The binder covers a mixed patch on an ASCH domain-containing protein from the TACK group: greasy side chains from a helix, neighboring strands and a loop, ringed by lysines and an arginine. Onto it the 63-residue binder lays three helices. All the structures are computer models and all the outcomes computed predictions; nothing here has been measured, and whether any design really binds is unknown.

Target sequence: MGKRRSKITFSLFEPIKYLIENEEVYTIRPQRSKVIDENGVYIYYKGMRIGKGKKERVGSVARLGKWKVIKKDKTVVDLDEFVDKSGFKTVKDWIKAVITVNKRMPAFLQLYRVVVEELDYEKDELLKALIGLEKEGGSENDRKM
Starting binder sequence: SEEELIEIAQTASPEEFEEFMALLDRGFEENGDNLSSGQVAEIYFKALEELLRRHKARNGLAQ

Predicted complex (target, then binder):
């Protein structure tokens, strides 16, 4: 019996653009009850499926706004190590995006690495479609990262 | 206390969340550009502490 793929949804253009262009992205998400590091995922942007990938847990993000990553081996690193692969220009922008999308001050967060295995469309066509969605719609603040 | 900060972070009303965002944005504006992750985290934490202080004041600490 084959593995069932879970879903990961992006609601912000910056990280999904980075993912499509570079086939990887680091993303901060609320803690889930079960974390499966090598589970396959279907990748969505605002309800549109864009492809298949993997979601790997890198570590926990230290609570109460400390925003340090505690890796599985207990090494503690700053978000600066990952921000260049997050789709955001600065840690400030990244953190504000996480808070805004969740509409609350998150206490329990995880850092994931998402890797593309297969896109459903050519990159240029996909980016063109996503850019069109951004121009037509206002911000959809209720979407998950 | 840490428990209180966790509680307000998890249970803040929409109004308290907007108040927090205003505090956070002010902290960023006051500290300028090119902030390190540590500086960002400190500004975030100070905003959360201030929100808690205001929350306690509004809910009438036994005076």
């Amino acid at each position: 019996m084959g593995k069932r793929r879970s879903k990961i949804t992006f609601s912000l253009f910056e990280p999904i653009k980075y993912l499509i262009e570079n086939e990887e992205v680091y993303t901060i998400r609320p803690q889930r009850s079960k974390v499966i590091d090598e589970n396959g995922v279907y990748i969505y942007y605002k309800g549109m499926r864009i492809g298949k990938g993997k979601k790997e847990r890198v570590g926990s993000v230290a609570r109460l706004g400390k925003w340090k990553v505690i890796k599985k081996d207990k090494t503690v690193v700053d978000l600066d190590e990952f921000v260049d692969k997050s789709g955001f220009k600065t840690v400030k922008d990244w953190i504000k995006a996480v808070i805004t999308v969740n509409k609350r001050m998150p206490a329990f967060l995880q850092l994931y690495r998402v890797v593309v295995e297969e896109l459903d469309y050519e990159k240029d066509e996909l980016l063109k479609a996503l850019i069109g969605l951004e121009k037509e719609g206002g911000s959809e603040n209720d979407r998950k990262m | 206390s840490e428990e209180e900060l966790i509680e307000i972070a998890q249970t803040a009303s929409p109004e308290e969340f907007e108040e927090f965002m205003a505090l956070l944005d002010r902290g960023f504006e006051e500290n300028g550009d090119n902030l390190s992750s540590g500086q960002v985290a400190e500004i975030y934490f100070k905003a959360l502490e201030e929100l808690l202080r205001r929350h306690k004041a509004r809910n009438g600490l036994a005076q």

In the starting model, F17 and F20 on the binder's second helix meet the target's I99 and M105, while D25 forms a salt bridge with the target's K96. On the third helix, V40 and Y44 cover more of the apolar surface, including the target's I95, W67 and I99. Each step below changes the template, meaning the best design so far.

The first step makes two changes: I to E at position 6 on helix 1, and S to A at position 37 on helix 3. Predicted binding is stronger, so both are carried forward. I6 had leaned on the target's L64; E6 now lies against I70. S37 had hydrogen-bonded to D80 and touched V91. A37 keeps a bond to D80 through its backbone and touches L79 as well as V91. A small apolar side chain probably suits those two neighbors, though the changes came together and share the credit.

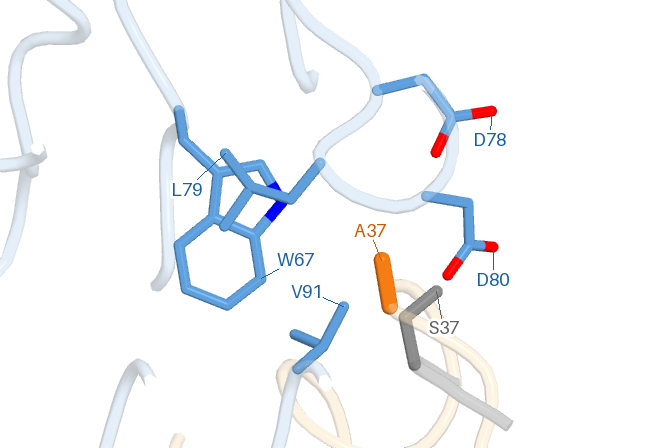
S to A at position 37, with the old side chain in gray, the new one in orange and the target's W67, D78, L79, D80 and V91 in blue. Each close-up shows one of several predicted models, with close polar atoms joined by dashes; the text follows the consensus of the predictions, so the two can differ.

Next come A to F at position 12, in a loop, and F to E at position 20, on helix 2. Predicted binding is greatly reduced, and the template stands. A12 had only grazed the target's M105, whereas F20 rested on it. The variant's placement is too uncertain to read new contacts. A likely factor is the charge that E20 would bring to an apolar spot, but the pair cannot be separated.

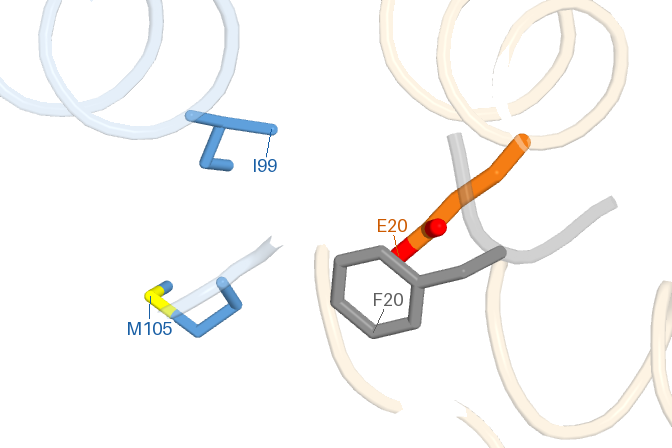
F to E at position 20, near the target's I99 and M105.

The following step puts M in place of E at position 16 and L in place of F at position 28, both on helix 2. Predicted binding is essentially unchanged, and neither change is kept. Position 16 stays at the margin of M105 either way. F28 had covered the target's K92; L28 covers K92 and K96, while M21 loses its contact with K96. One apolar side chain seems able to stand in for another over the lysine's carbon chain.

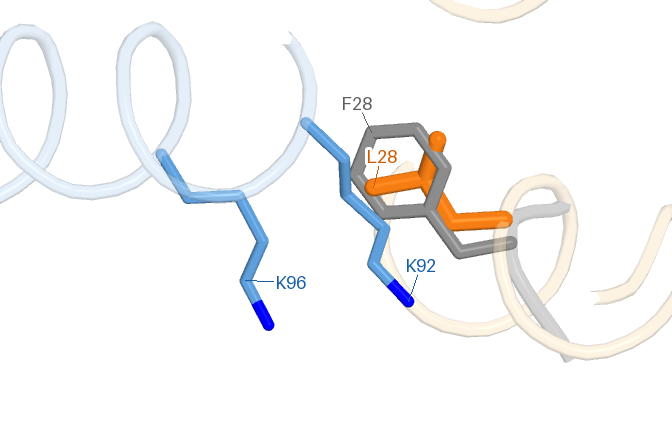
F to L at position 28, beside the target's K92 and K96.

Now E becomes R at position 6 and A becomes I at position 37. The modelled interaction gets much weaker, so the template is retained. E6 had touched the target's I70, and A37 had sat against L79 and V91 with its backbone bonded to D80. No dependable arrangement replaces these contacts. The added bulk of I37 may be hard to fit, although R6 could equally be at fault.

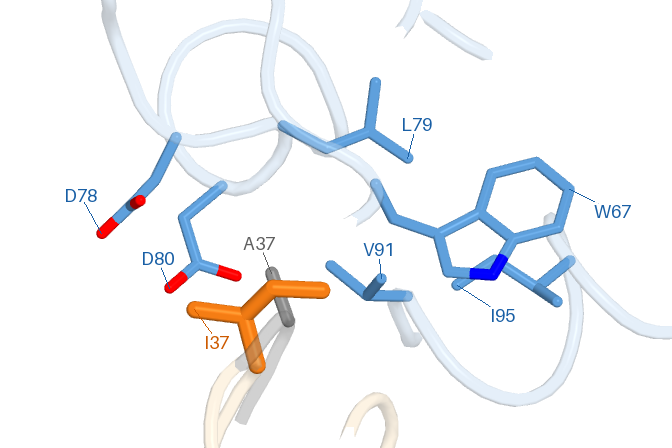
A to I at position 37, with the target's W67, D78, L79, D80, V91 and I95.

In this step, A to R at position 9 on helix 1 is combined with F to M at position 28. Predicted binding is unchanged to any useful degree, and the template stays. A9 had made only slight contact with M105 and A107; R9 reaches M105, P106 and A107 and hydrogen-bonds to the backbone of M105. M28 still covers K92. Elsewhere, E2 lets go of K71, L5 of I70 and A37 of V91, losses that may offset the gain.

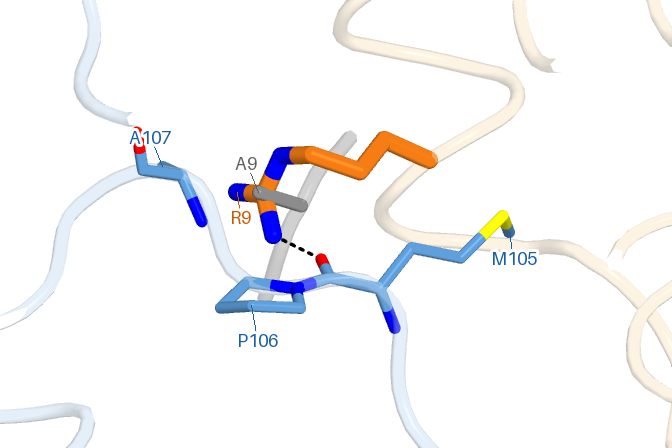
A to R at position 9, near the target's M105, P106 and A107.

Two helix 3 positions change next: V to I at 40 and Y to N at 44. Predicted binding is far weaker, and neither is adopted. V40 had nestled against the target's V91, K92 and I95. Y44 had covered V69, I95, I99 and M105 while its side chain hydrogen-bonded to the backbone of P106. The variant has no reliable pose. N44 is smaller and more polar than tyrosine, so lost apolar cover is a plausible cause, but I40 may contribute.

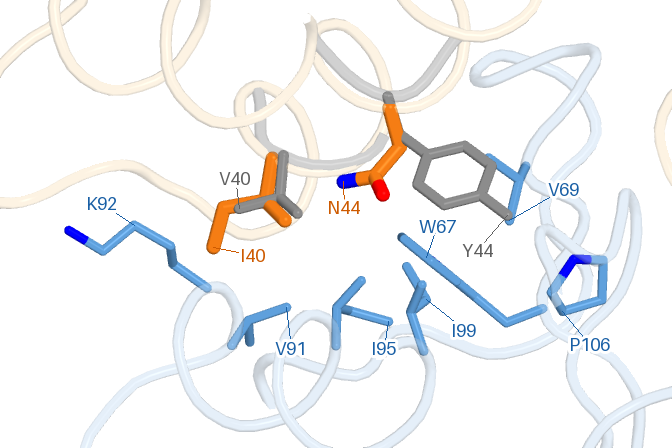
V to I at position 40 and Y to N at position 44, laid onto the earlier design's pose, with the target's W67, V69, V91, K92, I95, I99 and P106.

Four changes arrive together: E to H at position 2, F to Y at positions 20 and 28, and D to F at position 33, in the loop before helix 3. The result is a large drop in predicted binding, and the template survives. E2 had touched I70 and K71, F20 had met M105, F28 had covered K92, and D33 had formed a salt bridge with K92. The new placement is unclear. Replacing D33 removes a negative charge that suited the lysine, one possible reason among four changes.

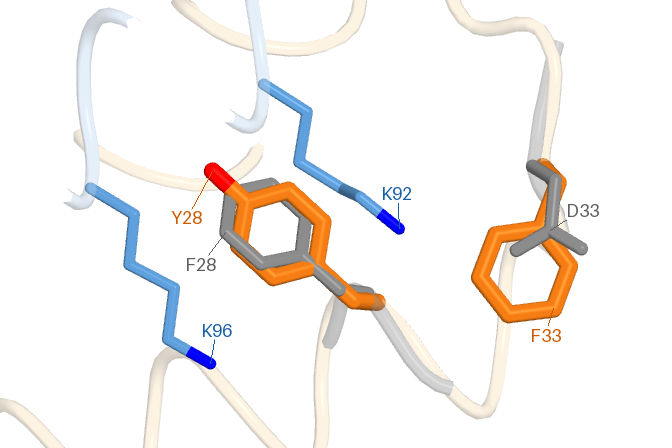
F to Y at position 28 and D to F at position 33, laid onto the earlier design's pose, near the target's K92 and K96.

This step combines A to V at position 9 with three helix 2 changes: F to Q at 17, M to V at 21 and L to Q at 24. Predicted binding is sharply reduced; none is carried forward. F17 had rested on the target's K103, R104 and M105, and M21 on K96 and I99, while A9 and L24 made only marginal contact. The model gives no trustworthy replacement. Two polar glutamines in place of apolar residues may weaken the helix's hold, but the group offers no way to rank the changes.

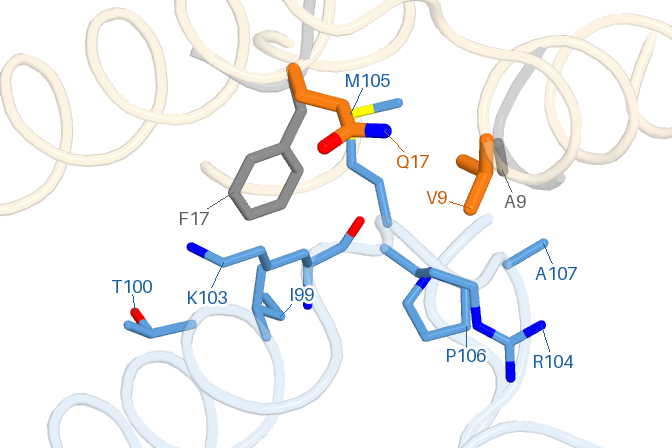
A to V at position 9 and F to Q at position 17, laid onto the earlier design's pose, with the target's I99, T100, K103, R104, M105, P106 and A107.

Position 6 goes from E to Y, position 17 from F to L, position 35 from L to Q and position 42 from E to Q. Again the modelled interaction gets much weaker, leaving the template in place. E6 had touched I70 and F17 had covered K103, R104 and M105; L35 and E42 had only brushed K92 and K72. No settled pose shows what the new residues do. L17 is apolar but lacks the aromatic ring, which may matter beside M105 and the basic residues.

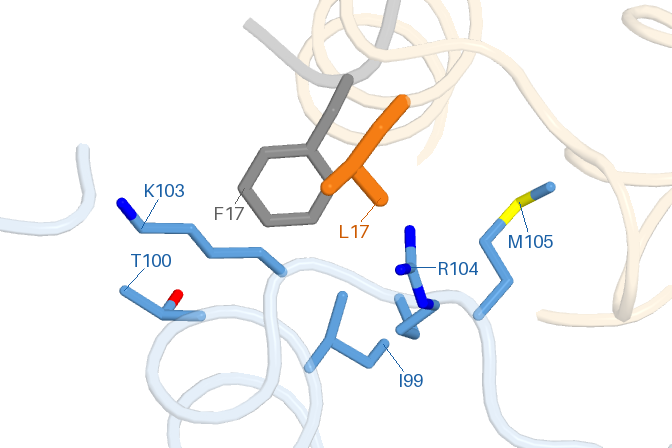
F to L at position 17, with the target's I99, T100, K103, R104 and M105.

L to W at position 24 and V to F at position 40 are tried together. Predicted binding falls steeply, and both are dropped. L24 had been at the fringe of I99, while V40 was in close contact with V91, K92 and I95. The variant cannot be placed with confidence. Both new side chains are much larger, so crowding is a reasonable suspicion, without showing which one matters.

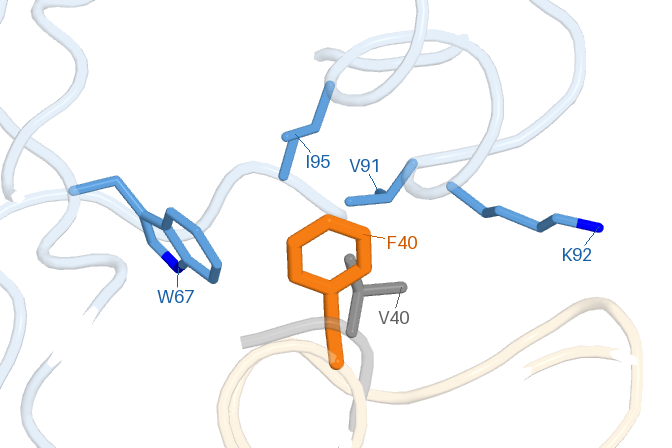
V to F at position 40, near the target's W67, V91, K92 and I95.

Next, E to D at position 2 accompanies Y to G at position 44. Predicted binding is much weaker, and the template is unchanged. E2's contacts with I70 and K71 disappear, as do Y44's broad apolar contacts and its hydrogen bond to the backbone of P106. The binder shifts on the target, and L48 also leaves M105. Glycine has no side chain to replace tyrosine's, the likelier source of the loss, though D2 is not excluded.

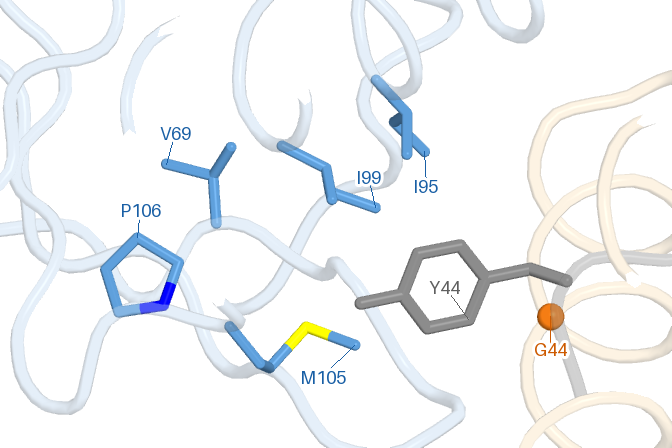
Y to G at position 44, with the target's V69, I95, I99, M105 and P106.

At position 16, E becomes I; at position 48 on helix 3, L becomes E. This too brings a large fall in predicted binding, and neither change stays. E16 had hardly met M105, and I16 finds no lasting contact. L48 had rested on M105, whereas E48 forms a salt bridge with the target's R63. The binder moves, and F17 loses M105. The new charge pairing apparently does not repay the lost apolar contact.

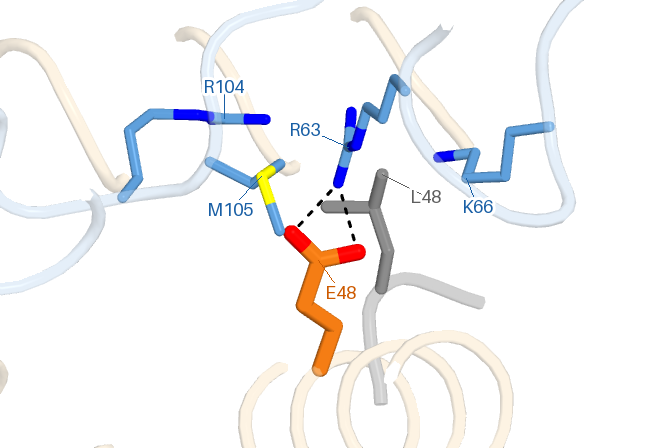
L to E at position 48, with the target's R63, K66, R104 and M105.

The next set is E to A at position 2, L to Y at 5, E to D at 16 and F to H at 28. Predicted binding is heavily reduced, so the template remains. E2 had touched I70 and K71, L5 had touched I70, and F28 had covered K92; E16 was peripheral. No reliable pose follows. H28 is more polar than phenylalanine, which may suit K92 less well, but the other changes prevent a firm reading.

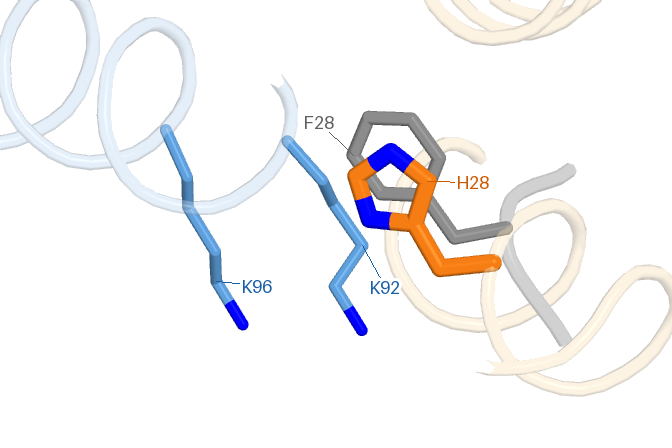
F to H at position 28, near the target's K92 and K96.

Here F turns to D at position 28 and V to T at position 40. The modelled interaction is much weaker, and the template holds. F28 had covered K92, and V40 had contacted V91, K92 and I95. D28 could in principle attract the lysine, yet no confident placement shows it doing so. T40 is close to valine in size but more polar, a possible drawback against V91 and I95.

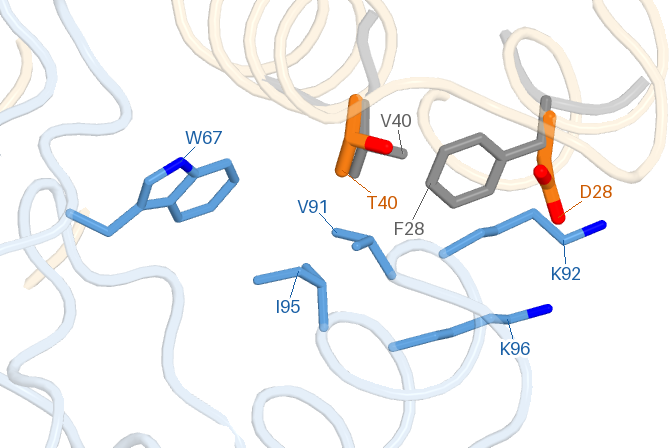
F to D at position 28 and V to T at position 40, laid onto the earlier design's pose, with the target's W67, V91, K92, I95 and K96.

F to K at position 17 is paired with A to V at position 37. Predicted binding drops by a wide margin, and neither is retained. F17 had covered K103, R104 and M105, while A37 had touched L79 and V91 and held D80 through its backbone. The new contacts cannot be trusted. K17 would put a positive charge beside two others, a likely penalty, though V37 may add its own.

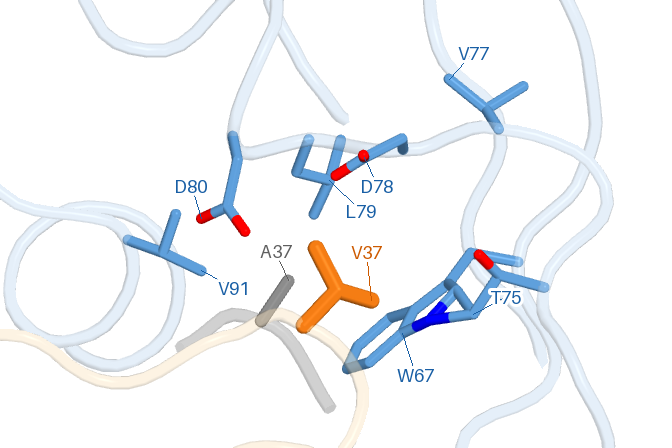
A to V at position 37, with the target's W67, T75, V77, D78, L79, D80 and V91.

Now F becomes H at position 20 and G becomes K at position 38. Predicted binding is far weaker, and the template stands. F20's contact with M105 is gone, with nothing lasting from H20. Position 38 touches no target residue before or after. E2, L5 and D33 also lose their contacts with K71, I70 and K92. Histidine's greater polarity may fit M105 poorly, but K38 cannot be cleared of blame.

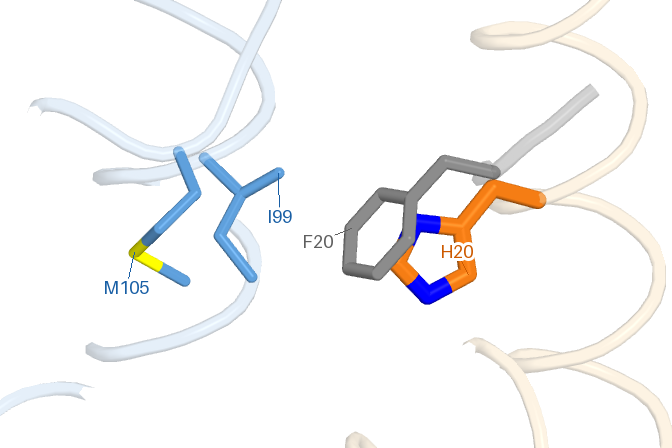
F to H at position 20, near the target's I99 and M105.

A to M at position 9 and F to L at position 45 on helix 3 form the next pair. Predicted binding is improved, and both join the template. A9 had only skimmed M105 and A107; M9 contacts both and adds I70. F45 had rested on I70, while L45 turns to V69. The longer apolar side chain at position 9 plausibly fills more of this greasy area, although L45 may share the benefit.

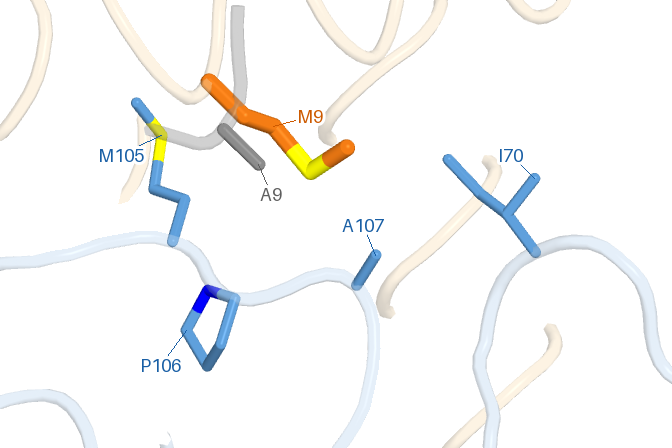
A to M at position 9, with the target's I70, M105, P106 and A107.

The last step combines L to F at position 24, R to E at 26, F to L at 28 and G to A at 38. Predicted binding is stronger again, and all four are carried forward. L28 keeps the cover over K92, while positions 24, 26 and 38 make no steady contact with the target. Nearby, A37 gains a backbone hydrogen bond to W67 but loses V91, and Y44 now touches W67. Alanine generally favors a helix more than glycine does, so A38 may help indirectly, but the contacts do not settle which change matters.

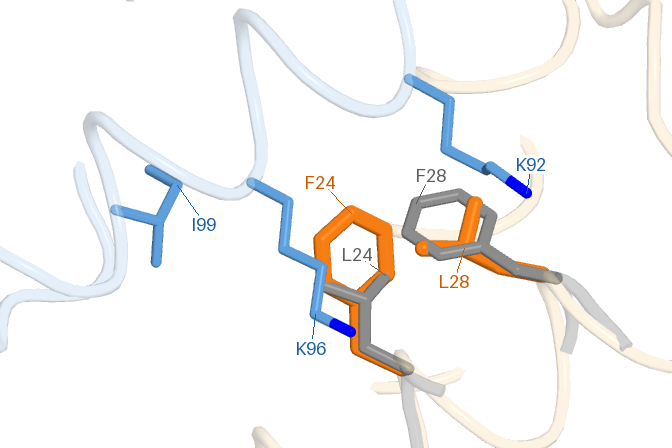
L to F at position 24 and F to L at position 28, with the target's K92, K96 and I99.

This last design is the overall best, and its predicted binding is far stronger than the starting design's.

Final binder sequence: SEEELEEIMQTASPEEFEEFMALFDEGLEENGDNLSAAQVAEIYLKALEELLRRHKARNGLAQ

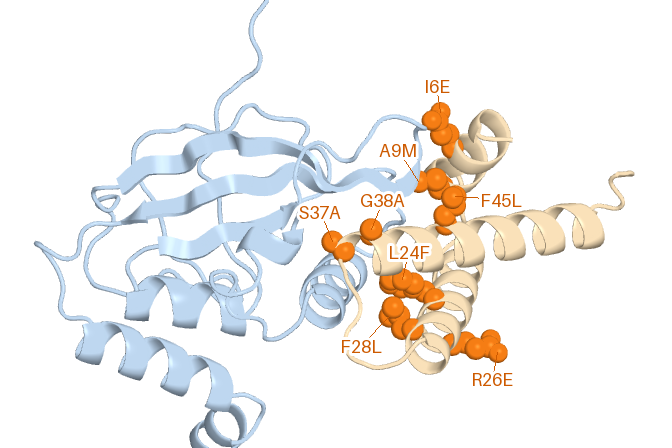
The whole final complex, with the target in pale blue, the binder in pale orange and the side chains that differ from the start as orange spheres.

For this target, the predictions favor a binder with an apolar core and acidic residues kept for the lysines. F17, F20 and Y44 carry much of the interface around I99 and M105. Every replacement tried there fared far worse, always in company, so keeping the aromatics is the safer choice rather than a proven need. L48 also belongs against M105, and a long apolar residue at position 9 looks useful there.

Near L79 and D80, position 37 seems to want a small residue: alanine appears in the improved designs, while isoleucine and valine appear only in much weaker combinations. V40 likewise has no successful substitute among isoleucine, phenylalanine and threonine, each tested with a partner. Over K92, position 28 accepts phenylalanine, leucine or methionine, while the tyrosine, histidine and aspartate variants all came in losing groups. D25, never altered, keeps its salt bridge to K96.

What to avoid, on this evidence, is placing charge or extra polarity against M105 and I99, adding bulk at positions 37 and 40, or trading apolar contact for a lone salt bridge at the edge.